User: The target is UPF0102 protein A2570_01240 from the Parcubacteria group.

Target sequence: MISETGKIGEGLAVDYLKSEGFKILEKNFRTKFGELDIVCKKGKLLVFVEVKAAVSGPLTHDCKSVGNEVFQPEQHFTKQKITRLKRAAEIFLIKNKLPSDTEQRLDLAALDLDEEKKLLNLRYYENVTG

Starting antibody Fv, numbered sequentially along its heavy (HC) and light (LC) chains: VH: QVQLQQPGTDLVKPGASVKLSCKASGYKFGFYELHWVKQRPGQGLEWIGNIEFGFSVKNQNEKFKNKATLTVDKSSSTAYMHLSSLTSEDSAVYYCAIFRLLIFYWGQGTTLTVSS VL: DIVMTQSQKFMSTSVGDRVSVTCKASQNNYSFVAWYQQKPGQSPKALIYSDDIRKSGVPDRFTGSGSGTDFTLTISDVQSEDLTEYFCEQVTSESYTFGGGTKLEIK

Computed backbone of the complex, before any changes:
């Protein structure tokens, strides 16, 4: 289930990715292992983008949200989460009959939203698995 | 296509250690895992553990925790498995394998013989 | 840990027959099953992955089926080169477990 903030964040991330020259292939691709938020490509590179969106407010400083804290990508990606995302990505490749040598990358879009759900900041992290 | 190159045989004495190698080519770093699997003569396959070139993450079968140590050299695209305190029960074929697209792609295996 | 059980270690069959190799998982844990063939002196070769998807180049006589904890590799119209050993494998996000193997022999 995706929260309203999560849905807005994904839409903003899609807009950002399009502006950066990516072609969106799939959103919310579900598998037994987990869900891929956004699947996109740029040239031959297939990119799986995880989206983290949070609402910033006066009293969110004790929340470990993306909004008001220094975000460190390693805190978001446990070994188990990365493995689950990789398995989901493999299912995507199989289902879409993509070449076996397809180059892949896992990225993170971290979004801070105001209380009206407008974008305050977007931090984009490339290749968070390596 | 992914290719894994392993030495064909290795002969060692009981009590010694050995370092088995697995050189990968046609392999793209990042999402793929390199695994080691043991097969004794006439027996099934035993997963030993895995390691990823991208962030050196290791998982290991508890049975092999004190027997096998997995490492990688990214510059040469070579994975290594160090086996210690060898006994005759360590005589086996050791495969390296790449897990990709929900299946294993196997090397040819190294036949290790532990003999006095 | 999940245990993958192939209850029959040996199965007898004849060329032209239909044979089913079974594999049972100890629990249903968000997994896919793959099937491998291994001829003597050779490394394993993948036949079926993601429960029922045939790998490219594998003959149509090999089919995978099953769900939950019960999985089957079916070989229709058995050929002499099929009289070898078959392993199931379970893939979860965190573990890799092989069945003990089933050897097909001439009846």
């Amino acid at each position: 289930m995706i929260s309203e903030t999560g849905k807005i964040g994904e839409g903003l991330a899609v807009d950002y990715l399009k502006s950066e020259g990516f072609k969106i292939l799939e959103k919310n691709f579900r598998t037994k292992f987990g869900e891929l938020d956004i699947v996109c490509k740029k040239g031959k590179l297939l990119v799986f983008v995880e989206v983290k969106a949070a609402v910033s407010g006066p009293l969110t400083h004790d929340c470990k949200s993306v909004g008001n804290e220094v975000f460190q990508p390693e805190q978001h990606f446990t070994k188990q989460k990365i493995t689950r995302l990789k398995r989901a990505a493999e299912i995507f490749l199989i289902k879409n009959k993509l070449p076996s040598d397809t180059e892949q990358r896992l990225d993170l879009a971290a979004l801070d939203l105001d209380e009206e759900k407008k974008l305050l900041n977007l931090r984009y992290y490339e290749n968070v698995t390596g | 296509q992914v290719q894994l190159q392993q030495p064909g045989t290795d002969l060692v004495k009981p009590g010694a250690s050995v370092k088995l190698s697995c050189k990968a080519s046609g392999y793209k770093f990042g999402f793929y895992e390199l695994h080691w699997v043991k097969q004794r003569p006439g027996q099934g396959l035993e997963w030993i553990g895995n390691i990823e070139f991208g962030f050196s993450v290791k998982n290991q079968n508890e049975k092999f925790k004190n027997k096998a140590t997995l490492t990688v050299d990214k510059s040469s695209s070579t994975a290594y498995m160090h086996l210690s305190s060898l006994t005759s029960e360590d005589s086996a074929v050791y495969y390296c394998a790449i897990f990709r697209l929900l299946i294993f792609y196997w090397g040819q295996g190294t036949t290790l013989t532990v003999s006095s | 840990d999940i245990v993958m059980t192939q209850s029959q270690k040996f199965m007898s069959t004849s060329v032209g027959d239909r044979v089913s190799v079974t594999c049972k998982a100890s629990q249903n844990n968000y997994s896919f099953v793959a099937w491998y063939q291994q001829k003597p002196g050779q490394s394993p070769k993948a036949l079926i992955y993601s429960d029922d998807i045939r790998k490219s180049g594998v003959p149509d006589r090999f089919t995978g089926s099953g769900s939950g904890t019960d999985f089957t590799l079916t070989i229709s119209d058995v050929q002499s080169e099929d009289l070898t050993e078959y392993f199931c494998e379970q893939v979860t996000s965190e573990s890799y477990t092989f069945g003990g193997g089933t050897k097909l022999e001439i009846k």

All structures and binding effects here are predicted, not measured.

What happens when the first step makes HC F55I and LC S31E?

Reply: The pair is superior by the score and becomes the current lead. In CDR-L1, LC E31 trades a backbone hydrogen bond to target K32 for salt bridges with target R84 and R87 and packing against target F33. In CDR-H2, HC I55 only grazes target I82 and T129, where phenylalanine packed. Charge pairing plausibly helps, but neither change is isolated.

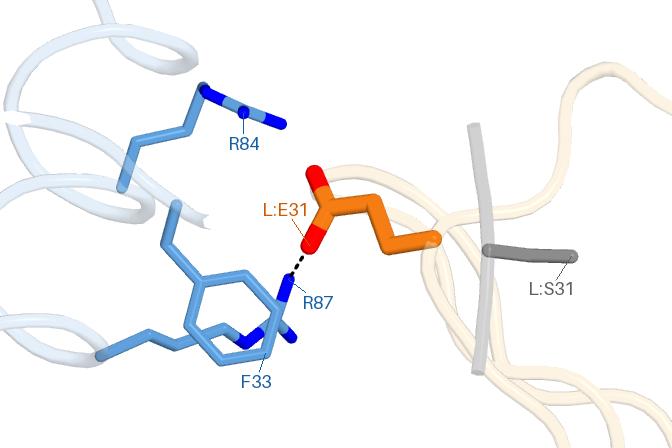
LC S31E near target F33, R84 and R87, with the old binder overlaid on the new pose (old side chain gray, new orange, target blue). Each close-up shows one of several predicted models, with close polar atoms joined by dashes; the discussion ignores those that don't recur across predictions.

User: What about HC F53H with LC V91Y and S93E?

Reply: These are expected to reduce affinity greatly, so the lead stays. In its CDR-L3, LC V91 brushes target R87 and LC S93 rests against target Q80 and T83, while HC F53 has no stable contact. The variant cannot be placed reliably, leaving the cause unclear.

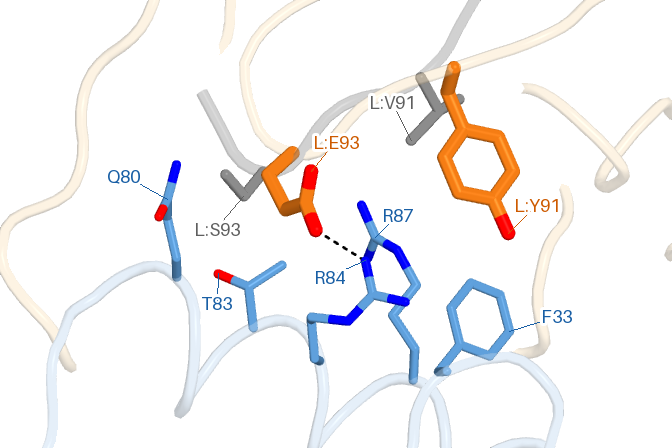
LC S93E and V91Y with target F33, Q80, T83, R84 and R87.

User: And restoring phenylalanine through HC I55F, alongside HC F99L?

Reply: That is inferior by the score and is dropped. Both lead residues make only light contact, HC I55 with target I82 and T129, and HC F99 in CDR-H3 with target R87. The new pose is too uncertain to explain the loss.

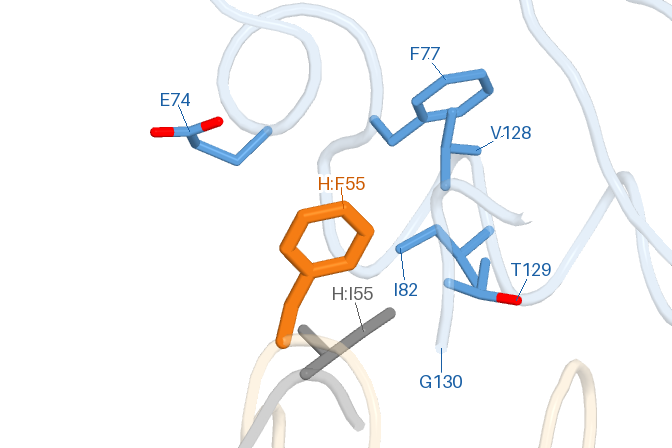
HC I55F with target residues including I82 and T129.

User: How does HC V57K do alone?

Reply: It is expected to enhance affinity and is kept. Like valine, this CDR-H2 lysine lies against target K79, but it also hydrogen-bonds to target T83, suggesting that its reach and polar tip help. HC E33 also regains a salt bridge with target R87.

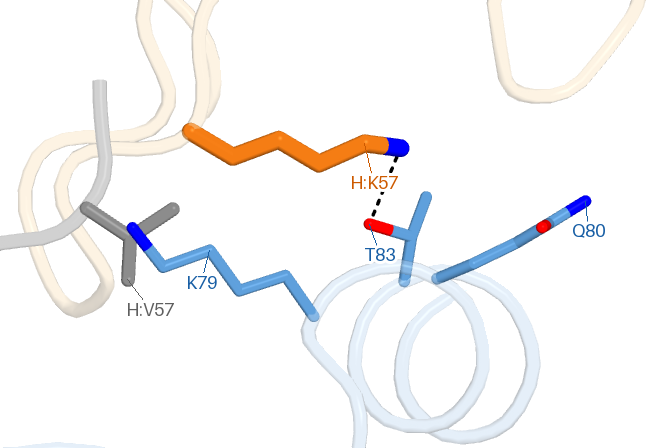
HC V57K beside target K79, Q80 and T83.

User: What follows from HC E33D plus LC Y49V?

Reply: The result is far inferior by the score, and neither is retained. Aspartate shortens the CDR-H1 side chain that reaches target R87, while valine removes a framework ring resting on target I94. Either could hurt, but there is no dependable pose to check.

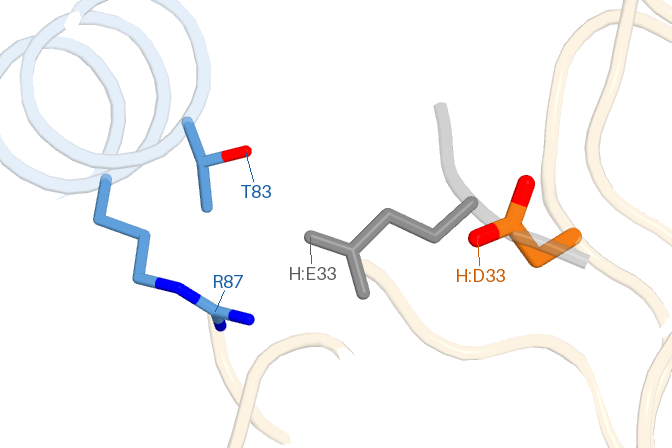
HC E33D with target T83 and R87.

User: What does LC E31G do?

Reply: It is expected to reduce affinity, so glutamate stays. Glycine keeps the backbone hydrogen bond that the current lead makes to target K32, but loses the packing with target F33 and the salt bridges to target R84 and R87. The side chain itself appears to matter.

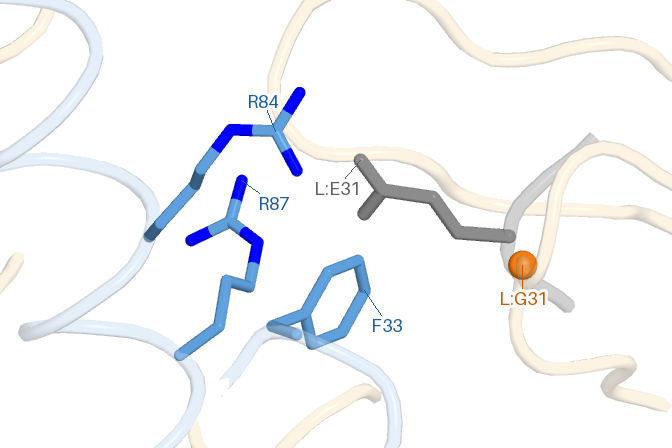
LC E31G near target F33, R84 and R87.

User: How about HC I55Q and LC Y96Q?

Reply: A large reduction in affinity is expected, and both are discarded. In the lead, HC I55 nestles against target K79, I82 and T129, and LC Y96 in CDR-L3 hydrogen-bonds to target R87. Glutamine may replace their nonpolar bulk poorly, though the variant's placement is unreliable.

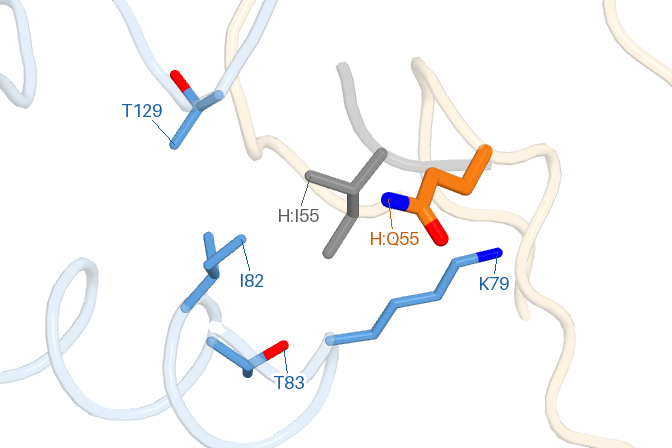
HC I55Q overlaid on the earlier design's pose, with target K79, I82, T83 and T129.

User: And HC F29Y with HC L102Q?

Reply: This step is inferior by the score, so the lead holds. In CDR-H3, HC L102 contacts target F33, R87, I91 and I94, and glutamine retains only I94, plausibly because this largely hydrophobic patch suits an amide poorly. In CDR-H1, HC Y29 exchanges packing against target E103 for glancing contacts, so it may share the blame.

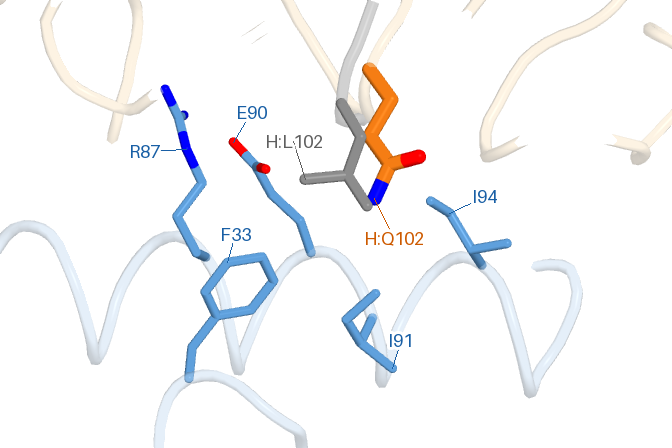
HC L102Q among target F33, R87, E90, I91 and I94.

User: What is the effect of LC S50D?

Reply: It is about level by the score and is not adopted. In CDR-L2, serine's faint contact with target K32 becomes a salt bridge, while HC R100 loses a hydrogen bond to target Q104. These may offset each other, and exposed salt bridges often add little.

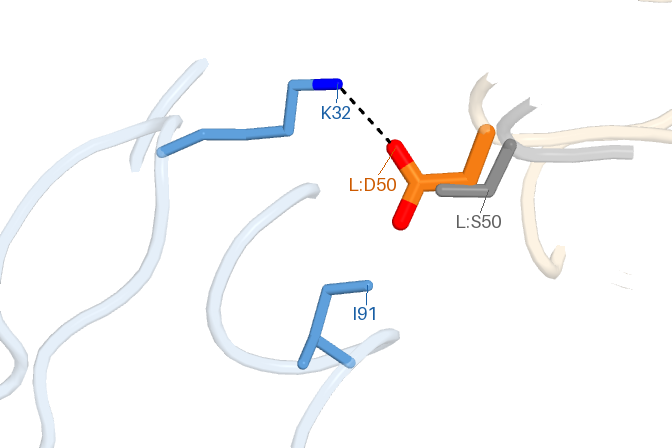
LC S50D with target K32 and I91.

User: What about HC F31W?

Reply: Tryptophan is expected to enhance affinity and joins the lead. In CDR-H1, phenylalanine lay against target K86, Q104 and T129. The larger ring contacts target F48, K86, A89, Q104 and R105 and hydrogen-bonds to target E90. Its broader surface and ring NH probably outweigh the polar contacts lost elsewhere.

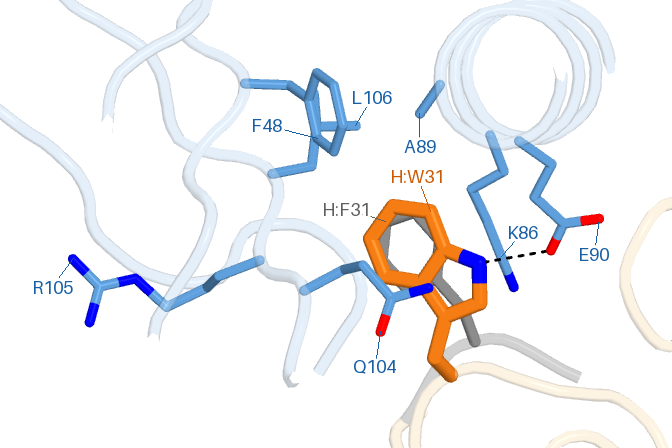
HC F31W amid target F48, K86, A89, E90, Q104, R105 and L106.

User: How do HC K58I, LC I53T and LC S93L fare?

Reply: Together they are superior by the score, and all carry forward. LC L93 extends serine's contacts with target Q80 and T83 to target R84 and R87, whose long carbon stems can accommodate leucine. The other two positions make no lasting contact before or after. That makes leucine a plausible contributor, though its effect is not isolated.

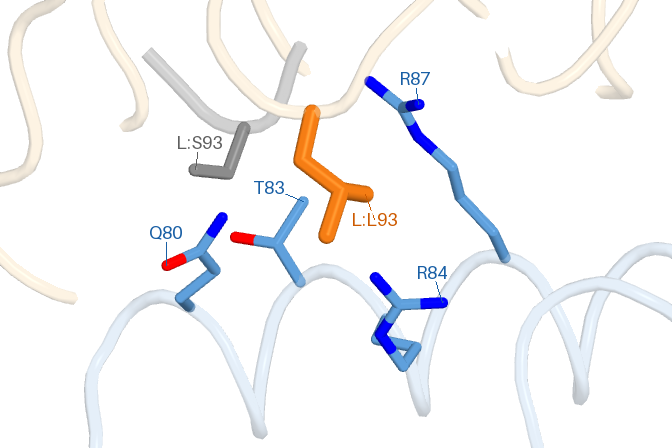
LC S93L beside target Q80, T83, R84 and R87.

User: And HC L102Y with LC Y96F?

Reply: The pair is expected to enhance affinity and becomes the current lead. HC Y102 keeps leucine's contacts with target F33, I91 and I94, adds target R87 and E90, and hydrogen-bonds to that arginine's backbone. LC F96, lacking a hydroxyl, gives up its own hydrogen bond to target R87. The new tyrosine's wider coverage may more than compensate.

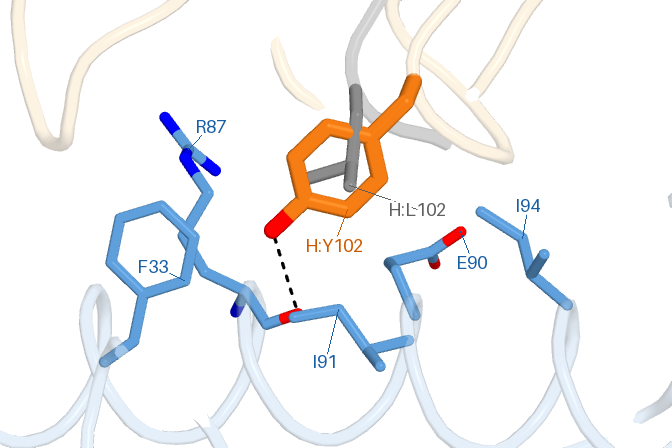
HC L102Y among target F33, R87, E90, I91 and I94.

User: What happens with HC R100P?

Reply: It is far inferior by the score, so arginine remains. That CDR-H3 arginine forms a salt bridge with target E90 and hydrogen bonds to target Q104 and the backbone of target S100 and T102. Proline merely skims target E90 and S100. It has no charge, donates no hydrogen bonds and may also distort the loop.

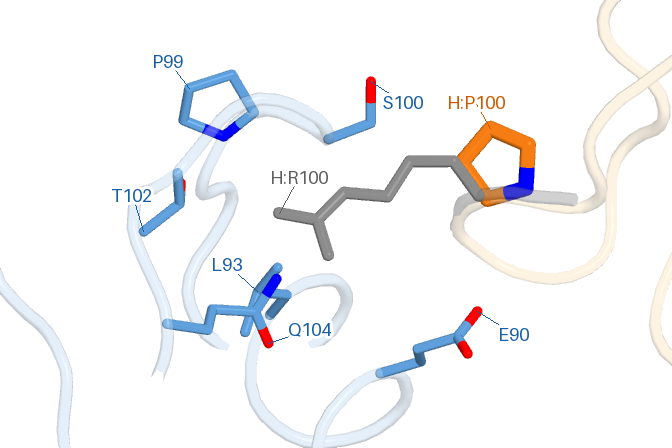
HC R100P with target residues including E90, S100, T102 and Q104.

User: What about HC Y32S and LC T92L?

Reply: This step is superior by the score, and both changes are kept. HC S32 loses tyrosine's slight contact with target S100, while LC L92, like threonine, only brushes target F33 and R87. Elsewhere, HC K28 gains a hydrogen bond to the target T102 backbone, but HC W31 loses those to target K86 and E90. The contacts do not clearly explain the gain.

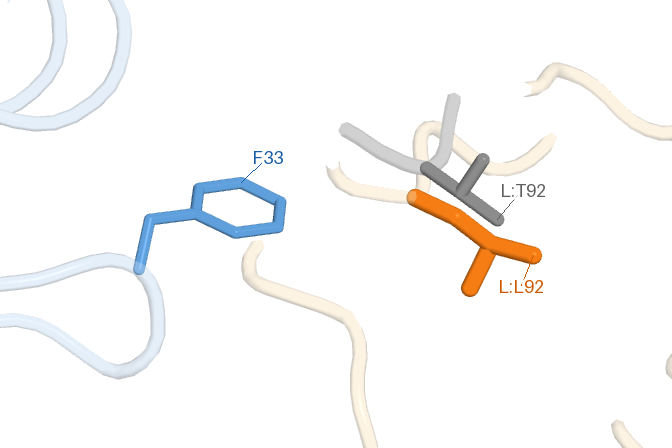
LC T92L near target F33.

User: Which design is best overall, and what does this target want?

Reply: The current lead is far superior to the start by the score and has a confidently predicted interface: VH: QVQLQQPGTDLVKPGASVKLSCKASGYKFGWSELHWVKQRPGQGLEWIGNIEFGISKINQNEKFKNKATLTVDKSSSTAYMHLSSLTSEDSAVYYCAIFRLYIFYWGQGTTLTVSS VL: DIVMTQSQKFMSTSVGDRVSVTCKASQNNYEFVAWYQQKPGQSPKALIYSDDTRKSGVPDRFTGSGSGTDFTLTISDVQSEDLTEYFCEQVLLESFTFGGGTKLEIK

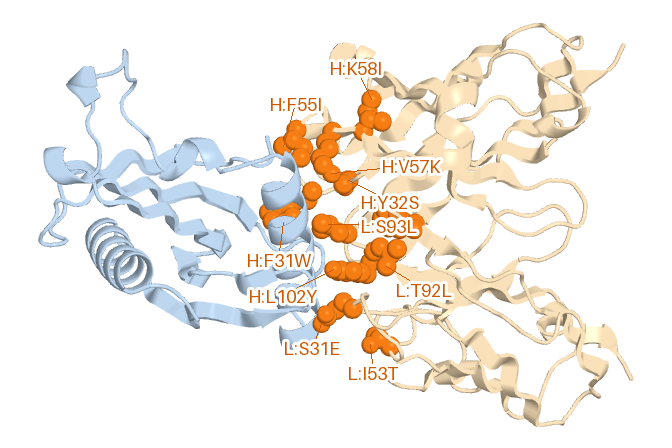
The final complex, with the target pale blue, the binder pale orange and side chains that differ from the start as orange spheres.

The predictions favor large aromatics at two sites: HC W31 against target F48, K86, A89 and the Q104 to L106 strand, and HC Y102 across target F33, I91 and I94. Aliphatic side chains add packing, with HC I55 on target I82 and T129, HC L101 on target L93, and LC L93 along target Q80, T83 and R84.

They also favor long, charged side chains. HC R100 pairs with target E90, HC E33 with target R87 and HC E52 with target K86, while HC K57 hydrogen-bonds to target T83. Glutamate suits LC position 31, although its salt-bridge partner shifts to target K95 in the final model.

The clearest things to avoid are proline at HC 100 and glycine at LC 31. Glutamine at the packing positions HC 55 and 102 and a shorter acid at HC 33 also look unfavorable, but that evidence comes only from combined changes.